# Shaping a nanobody against a Parcubacteria S23 ribosomal protein

The starting design is a nanobody that sits against a helical face of its target, the S23 ribosomal protein from the Parcubacteria group. All structures and binding outcomes here are computed predictions, not measurements.

Target sequence: MEQIKNFWELEAWKKANVLAIEIYILTKNFPLEEKYGMISQLRRAATSVAANIAEGFSRYHYKDKIKFYYNGRGSASEVQSFIIFCKDIGFVDAKRALEIVGKYNEELRLLNGLINSISKQIS

Starting nanobody: EVQLVESGGGLVQPGRSLTLSCAASGSGFSSDIMGWYRQAPGKQRELVAAILKEGSIEADSVKGRFTISRDNAKNSIYLQMNSLRPEDTALYYCARITYSSDVKYYWGQGTQVTVSS

In silico complex, binder last:
């Protein structure tokens, strides 16, 4: 397998970035009163997934790398939590919420793969 | 197999309008992110607008001037570009992003937009 040289070649990063685009589209039509509430929180969490992957990739030490990948995983779960909440308060319909949660399950799988690979380098 | 064909580029004067079209082939059109990207000489490719199923976004630099739309019956997206400026000069690419499994970007060959007096 060719060695990955840039963070944007990582599948986990590419999926996180595209999912962030989807979150931006989804939240465009949320109530304007949520501009600094749920809109801001969802967009921050979604962009944080990709940002943490990029930062982890750029760190030299495996112990530093893995901390950022854990943070990225946490942000992906945070998006899922907010989406479920948005469903419960009527901002997102149930079918759409299940679709998005499912897409983030795949992102979590990719992040777990990165974390496991780095963990083997530490132990 | 996914193919994307752009049309509608050209040379226009500042302040004028242009409509770009992109016809997509292949199945699954309605489930994918469709978008317009542009690349000016010496610059990186940047997102102009993206559309999914129920909504769209536009880059801040074109907000209020450019509008993305889609026609699912024709498997097509459009970019209405109003109040064109010289800084909008670029090669405009239609993009289709599939991401249900591995992320894949499919690109058209691009259509040139040149805004010059």
């Amino acid at each position: 397998m060719e060695q990955i040289k840039n963070f944007w070649e990582l599948e986990a990063w590419k999926k996180a970035n595209v999912l962030a685009i989807e979150i931006y589209i989804l939240t465009k039509n949320f109530p304007l009163e949520e501009k600094y509430g749920m809109i801001s929180q969802l967009r921050r969490a979604a962009t944080s997934v990709a940002a943490n992957i990029a930062e982890g990739f750029s760190r030299y030490h495996y112990k530093d790398k893995i901390k950022f990948y854990y943070n990225g995983r946490g942000s992906a779960s945070e998006v899922q939590s907010f989406i479920i909440f948005c469903k419960d308060i009527g901002f997102v319909d149930a079918k759409r919420a299940l679709e998005i949660v499912g897409k983030y399950n795949e992102e979590l799988r990719l992040l777990n793969g990165l974390i496991n690979s780095i963990s083997k380098q530490i132990s | 197999e996914v193919q994307l064909v752009e049309s509608g580029g050209g040379l226009v004067q500042p302040g004028r309008s242009l409509t770009l079209s992109c016809a997509a082939s292949g199945s699954g059109f309605s489930s994918d992110i469709m978008g317009w990207y542009r690349q000016a000489p010496g610059k990186q490719r940047e997102l102009v607008a993206a559309i999914l199923k129920e909504g769209s976004i536009e880059a801040d630099s074109v907000k209020g001037r450019f509008t993305i739309s889609r026609d699912n019956a024709k498997n097509s997206i459009y970019l209405q570009m109003n109040s064109l400026r010289p800084e909008d000069t670029a090669l405009y690419y239609c993009a289709r992003i599939t991401y249900s499994s591995d992320v894949k970007y499919y690109w058209g060959q691009g259509t040139q937009v040149t805004v010059s007096s």

Numbering runs sequentially along each chain, without an antibody scheme. In the binder's CDR1 loop, Ile33 rests on target Ile21. CDR2 meets target Glu22, Tyr24, Ile25, Lys28 and Arg96, while CDR3 covers target Glu11, Lys14, Lys15, Val18 and Leu19 and reaches Glu22 and Lys103. Each mutant is made from the running best, initially this design, and compared with it.

## CDR2 and CDR3 along the helical face

Problem: Does E54Y make the binder stick better to the target?

Solution: Yes, it improves predicted binding. Binder Glu54 in CDR2 forms a salt bridge with target Arg96, whereas Tyr54 lies against both Arg96 and Glu22. The ring probably offers more packing surface while removing a negative charge near Glu22. E54Y is carried forward.

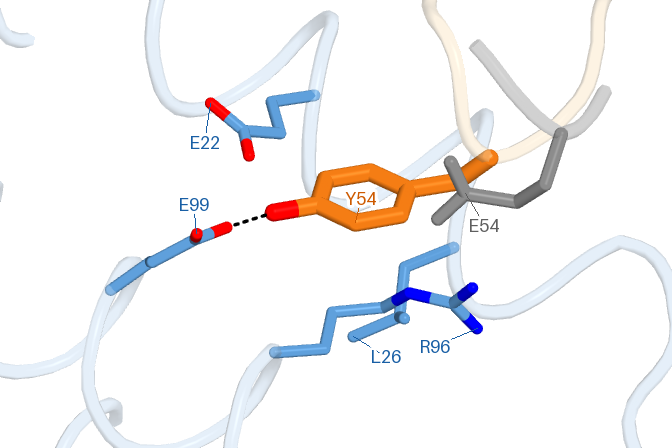
E54Y with target Glu22, Leu26, Arg96 and Glu99; close-ups show the old side chain in gray, the new one in orange and target residues in blue. In every panel, a dashed line is a polar contact in that particular model; the discussion ignores those that don't recur across predictions.

Problem: Gain, loss or no change from S100E?

Solution: A large predicted loss. Binder Ser100 in CDR3 only grazes target Lys15, yet with glutamate the nanobody has no reliable placement. That faint contact does not explain the loss, but a nearby lysine is evidently no guarantee that an acid will help.

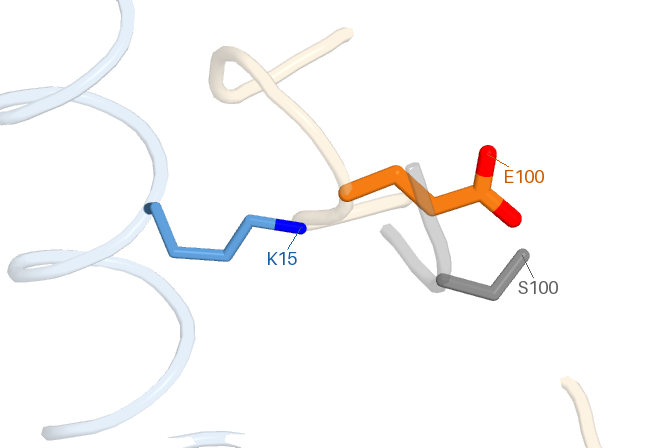
S100E beside target Lys15.

Problem: Does the S56Y mutant gain or lose affinity compared with the running best?

Solution: It loses a great deal of predicted affinity. Binder Ser56 in CDR2 has a backbone hydrogen bond with target Lys28, and the mutant finds no convincing binding position. A bulky ring may disturb this close approach of loop and helix.

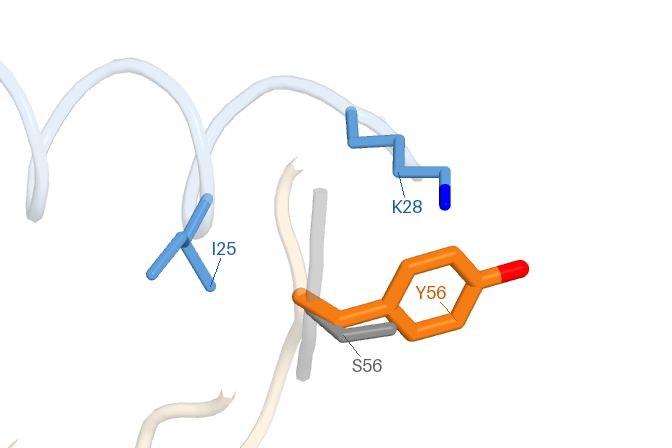
S56Y with target Ile25 and Lys28.

Problem: Would Y54F leave the nanobody binding any differently?

Solution: Yes, it is predicted to bind more weakly. Binder Tyr54 rests against target Glu22 and Arg96, but Phe54 has no lasting contact and the nanobody sits differently. Only the hydroxyl is removed, suggesting that a polar tip matters in this charged patch.

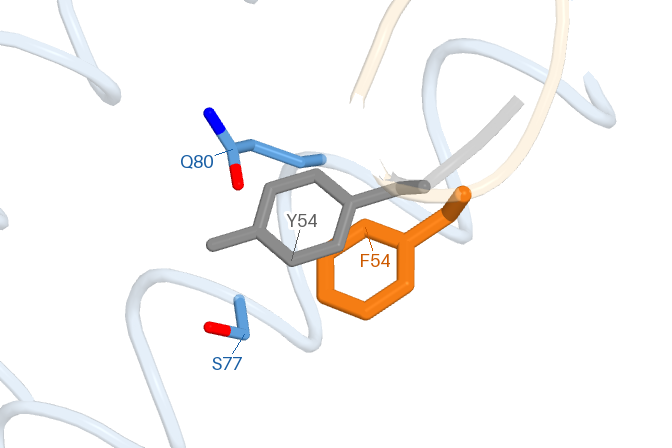
Y54F with target Ser77 and Gln80.

Problem: Could Y105W cost the binder some of its grip?

Solution: Yes, the modelled grip loosens. In the running best, binder Tyr105 in CDR3 lightly brushes target Asn17 and Val18, while Trp105 brushes only Val18. The larger ring finds no extra packing, though such marginal contacts leave the cause unclear.

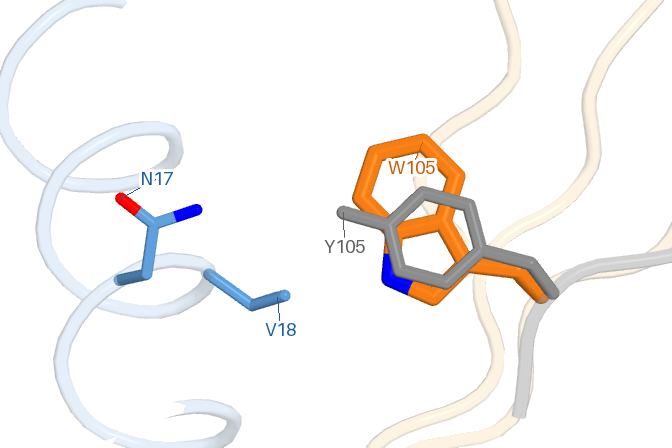
Y105W with target Asn17 and Val18.

Problem: Does E58R help the binder hold the target?

Solution: No, it makes predicted binding far worse. Binder Glu58 in CDR2 forms a salt bridge with target Lys28, and with arginine the complex cannot be modelled confidently. Reversing the charge probably turns attraction into repulsion. The running best still carries only E54Y.

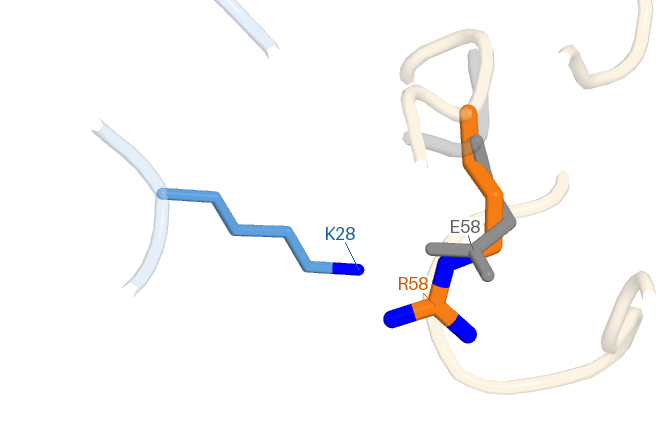
E58R beside target Lys28.

## Around target Tyr24, Ile25 and Arg96

Problem: Is I57Y a gain, a loss or no change?

Solution: A predicted gain. Binder Tyr57 in CDR2 lies against target Tyr24 and Ile25, as Ile57 does, while binder Ser56 loses its backbone hydrogen bond with target Lys28. The broader ring may cover this hydrophobic patch well enough to outweigh that loss. I57Y joins E54Y in the running best.

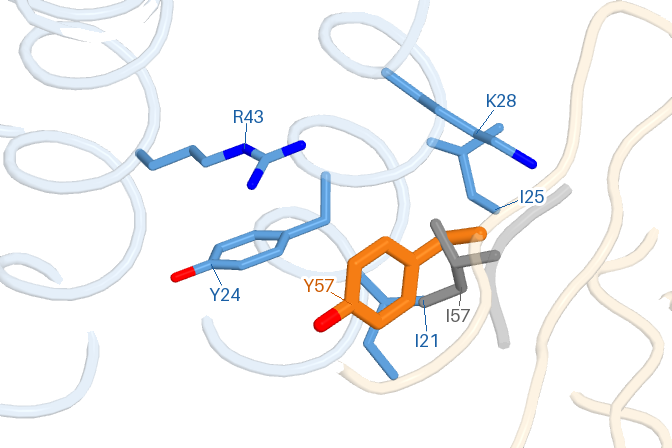
I57Y with target Ile21, Tyr24, Ile25, Lys28 and Arg43.

Problem: Does the Y54I mutant gain or lose affinity?

Solution: Its computed affinity falls sharply. In the running best, binder Tyr54 now hydrogen-bonds to target Glu22 and nestles among Glu22, Leu26 and Arg96. The isoleucine mutant has no dependable placement. As with phenylalanine, a purely hydrophobic side chain seems ill suited here, and isoleucine also lacks the ring's reach.

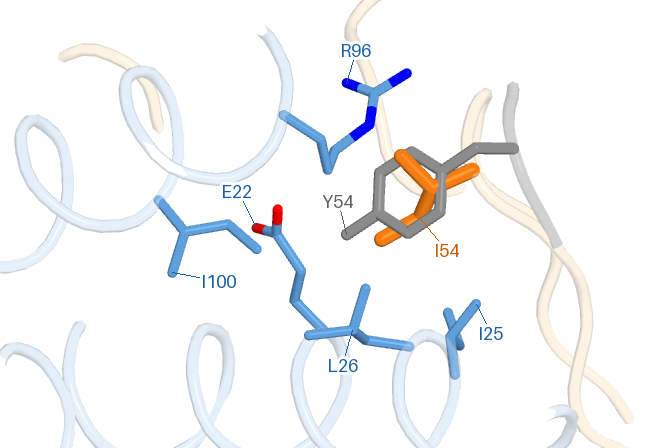
Y54I with target Glu22, Ile25, Leu26, Arg96 and Ile100.

## The helix from target Lys15 to Ile25

Problem: Would S101W change how strongly the nanobody binds?

Solution: Yes, it is expected to bind far more weakly. Binder Ser101 in CDR3 makes a backbone hydrogen bond with target Lys15, and no clear binding arrangement emerges with tryptophan. A small side chain may be what lets the loop adopt the shape for that bond.

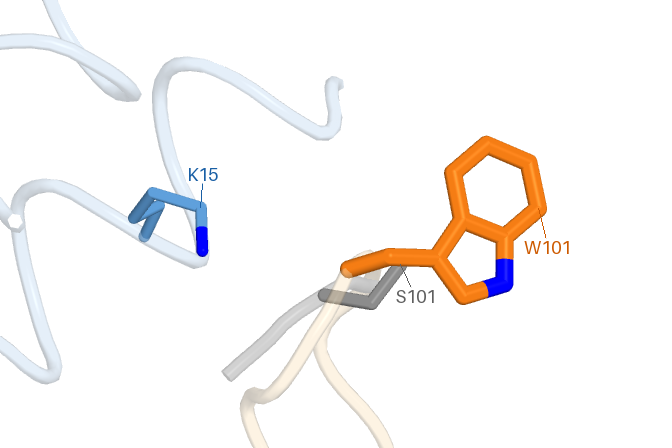
S101W beside target Lys15.

Problem: Could A50F loosen the binder's grip?

Solution: Yes, the predicted grip loosens greatly. Binder Ala50 in CDR2 just reaches target Ile21 and Ile25, while Phe50 presses against both. Binder Ser56 regains its backbone bond with target Lys28, but binder Tyr105 loses its packing against target Val18. The ring may act as a wedge, adding local contact at the expense of the wider fit.

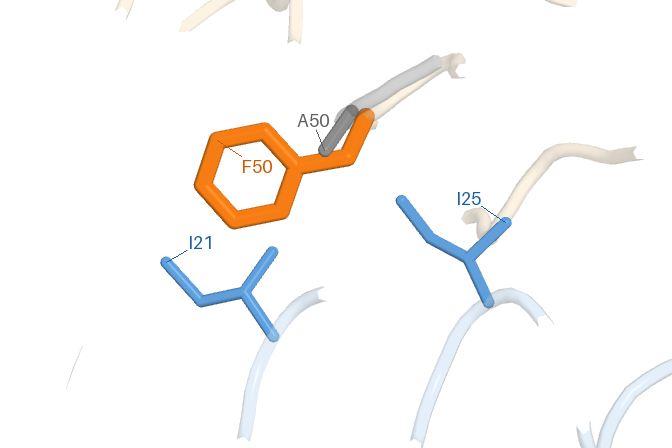
A50F with target Ile21 and Ile25.

Problem: Does I97H make the binder stick better?

Solution: No, modelled binding is much worse. Binder Ile97 in CDR3 sits against target Val18, and the histidine mutant cannot be placed with confidence. A polar ring is probably a poor substitute in this pairing of branched hydrophobic side chains.

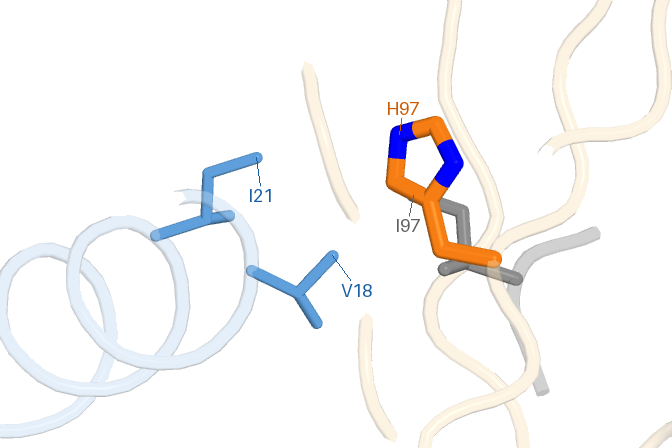
I97H with target Val18 and Ile21.

## Between target Ile21 and Glu99

Problem: Gain, loss or no change from L52D?

Solution: A computed gain. Binder Leu52 in CDR2 contacts target Glu22 and Ile25. Asp52 keeps the Ile25 contact but puts a negative charge near Glu22, which is normally unfavorable. Meanwhile, binder Tyr54 gives up its hydrogen bond to target Glu22 and its packing against Glu22 and Leu26, and hydrogen-bonds to target Glu99 instead. This rearrangement may compensate, though the contacts do not clearly explain the gain. L52D is carried forward with E54Y/I57Y.

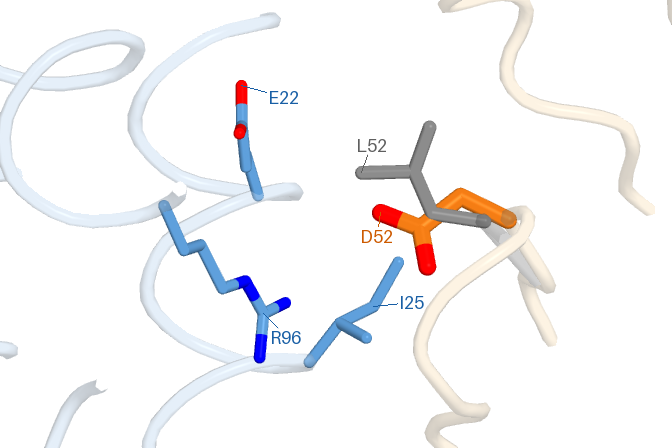
L52D with target Glu22, Ile25 and Arg96.

Problem: Does the I33Y mutant gain or lose affinity against the running best?

Solution: It loses much of its predicted affinity. At this CDR1 position, both isoleucine and tyrosine rest on target Ile21, so the contacts alone give no reason. The compact aliphatic side chain may simply fit better.

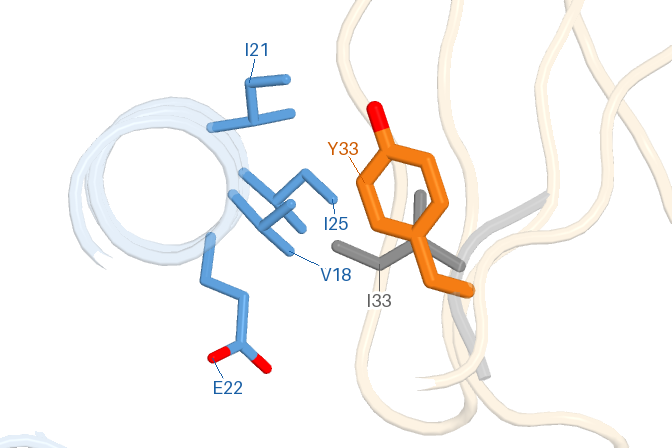
I33Y with target Val18, Ile21, Glu22 and Ile25.

Problem: Would Y54D leave the nanobody binding differently from the running best?

Solution: Yes, far more weakly in the prediction. Binder Tyr54 leans on target Arg96 and hydrogen-bonds to Glu99. Asp54 replaces this with a salt bridge to Arg96, and binder framework residue Leu47 loses its packing against target Ile21. As with the original glutamate, charge pairing appears to be worth less here than a hydroxyl-bearing ring.

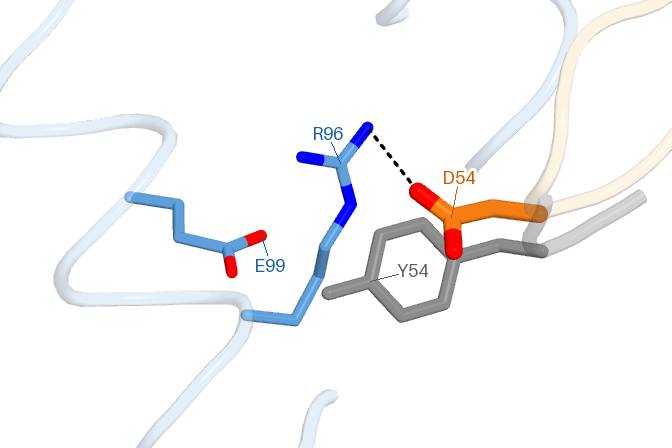
Y54D with target Arg96 and Glu99.

Problem: Could D52W cost the binder some grip?

Solution: Yes, the modelled grip weakens severely. Binder Asp52 fits against target Ile25 near Glu22, whereas the tryptophan mutant has no trustworthy placement, despite removing the like-charge pairing. Since leucine and aspartate are both accommodated, bulk is the likely problem.

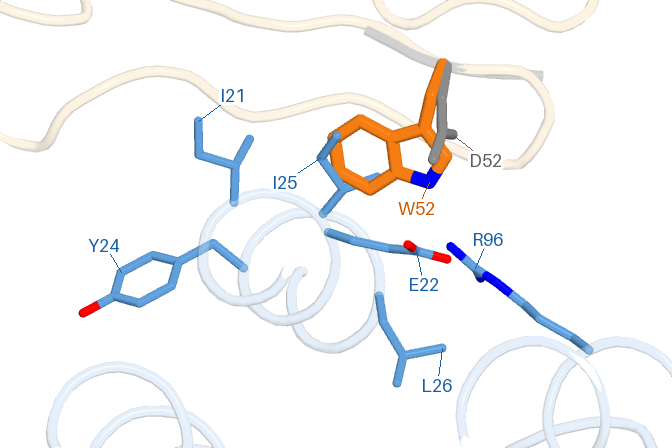
D52W with target Ile21, Glu22, Tyr24, Ile25, Leu26 and Arg96.

Problem: Does G55M improve the binder's hold on the target?

Solution: No, predicted binding becomes far worse. Binder Gly55 in CDR2 skims target Ile25, while Met55 finds no stable partner and the nanobody shifts. Binder Ile33 and Leu47 both lose their packing against target Ile21, and binder Tyr99 loses its backbone hydrogen bond with target Lys15. Glycine may allow a loop shape on which these distant contacts depend.

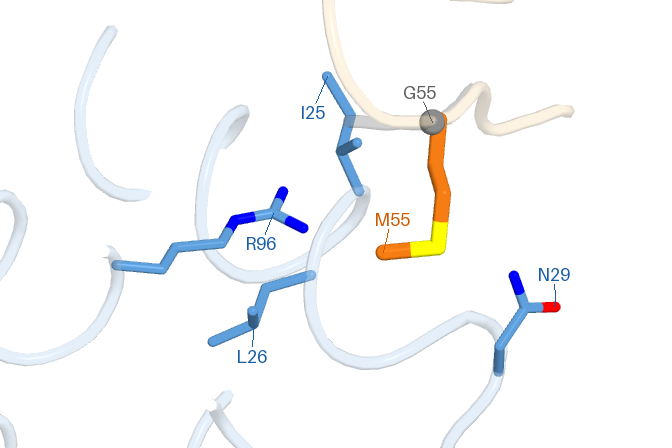
G55M with target Ile25, Leu26, Asn29 and Arg96.

## The whole interface

The best design overall is L52D/E54Y/I57Y. Its predicted binding is far better than that of the starting design, and its interface is modelled with moderate confidence.

Final nanobody: EVQLVESGGGLVQPGRSLTLSCAASGSGFSSDIMGWYRQAPGKQRELVAAIDKYGSYEADSVKGRFTISRDNAKNSIYLQMNSLRPEDTALYYCARITYSSDVKYYWGQGTQVTVSS

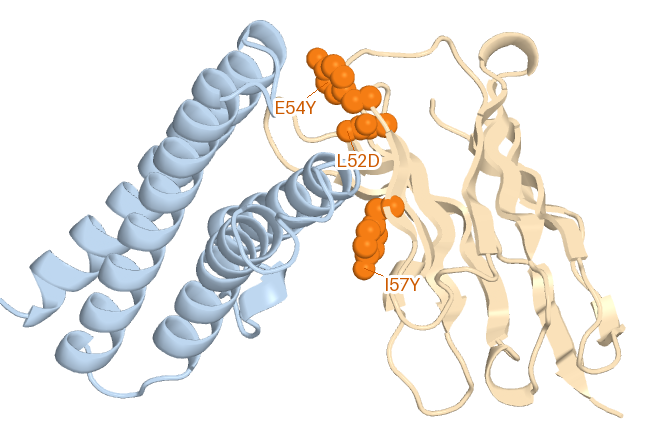
The final complex, with the target in pale blue, the binder in pale orange and the L52D/E54Y/I57Y side chains as orange spheres.

The predictions favor a binder that covers the target's hydrophobic stripe with closely fitting side chains: Ile97 and Tyr105 on target Val18, Ile33 and Leu47 on target Ile21, a small Ala50 on target Ile25, and an aromatic Tyr57 on target Tyr24 and Ile25. In CDR3, Tyr99 and Ser101 make backbone hydrogen bonds with target Lys15, and Val103 does so with target Glu11. Binder Tyr99 also hydrogen-bonds to target Glu22 and Lys103, although alternatives at binder positions 99 and 103 are untested.

Along the charged border, the predictions favor tyrosine at binder position 54 for target Arg96 and Glu99, and glutamate at 58 for target Lys28. At binder position 52 they prefer aspartate, despite the nearby target Glu22.

They argue against adding bulk at binder positions 33, 50, 52, 55, 56, 101 and 105, and against histidine at 97, glutamate at 100 or arginine at 58. At position 54, acids and purely hydrophobic side chains are best avoided, since every one tried falls short of tyrosine.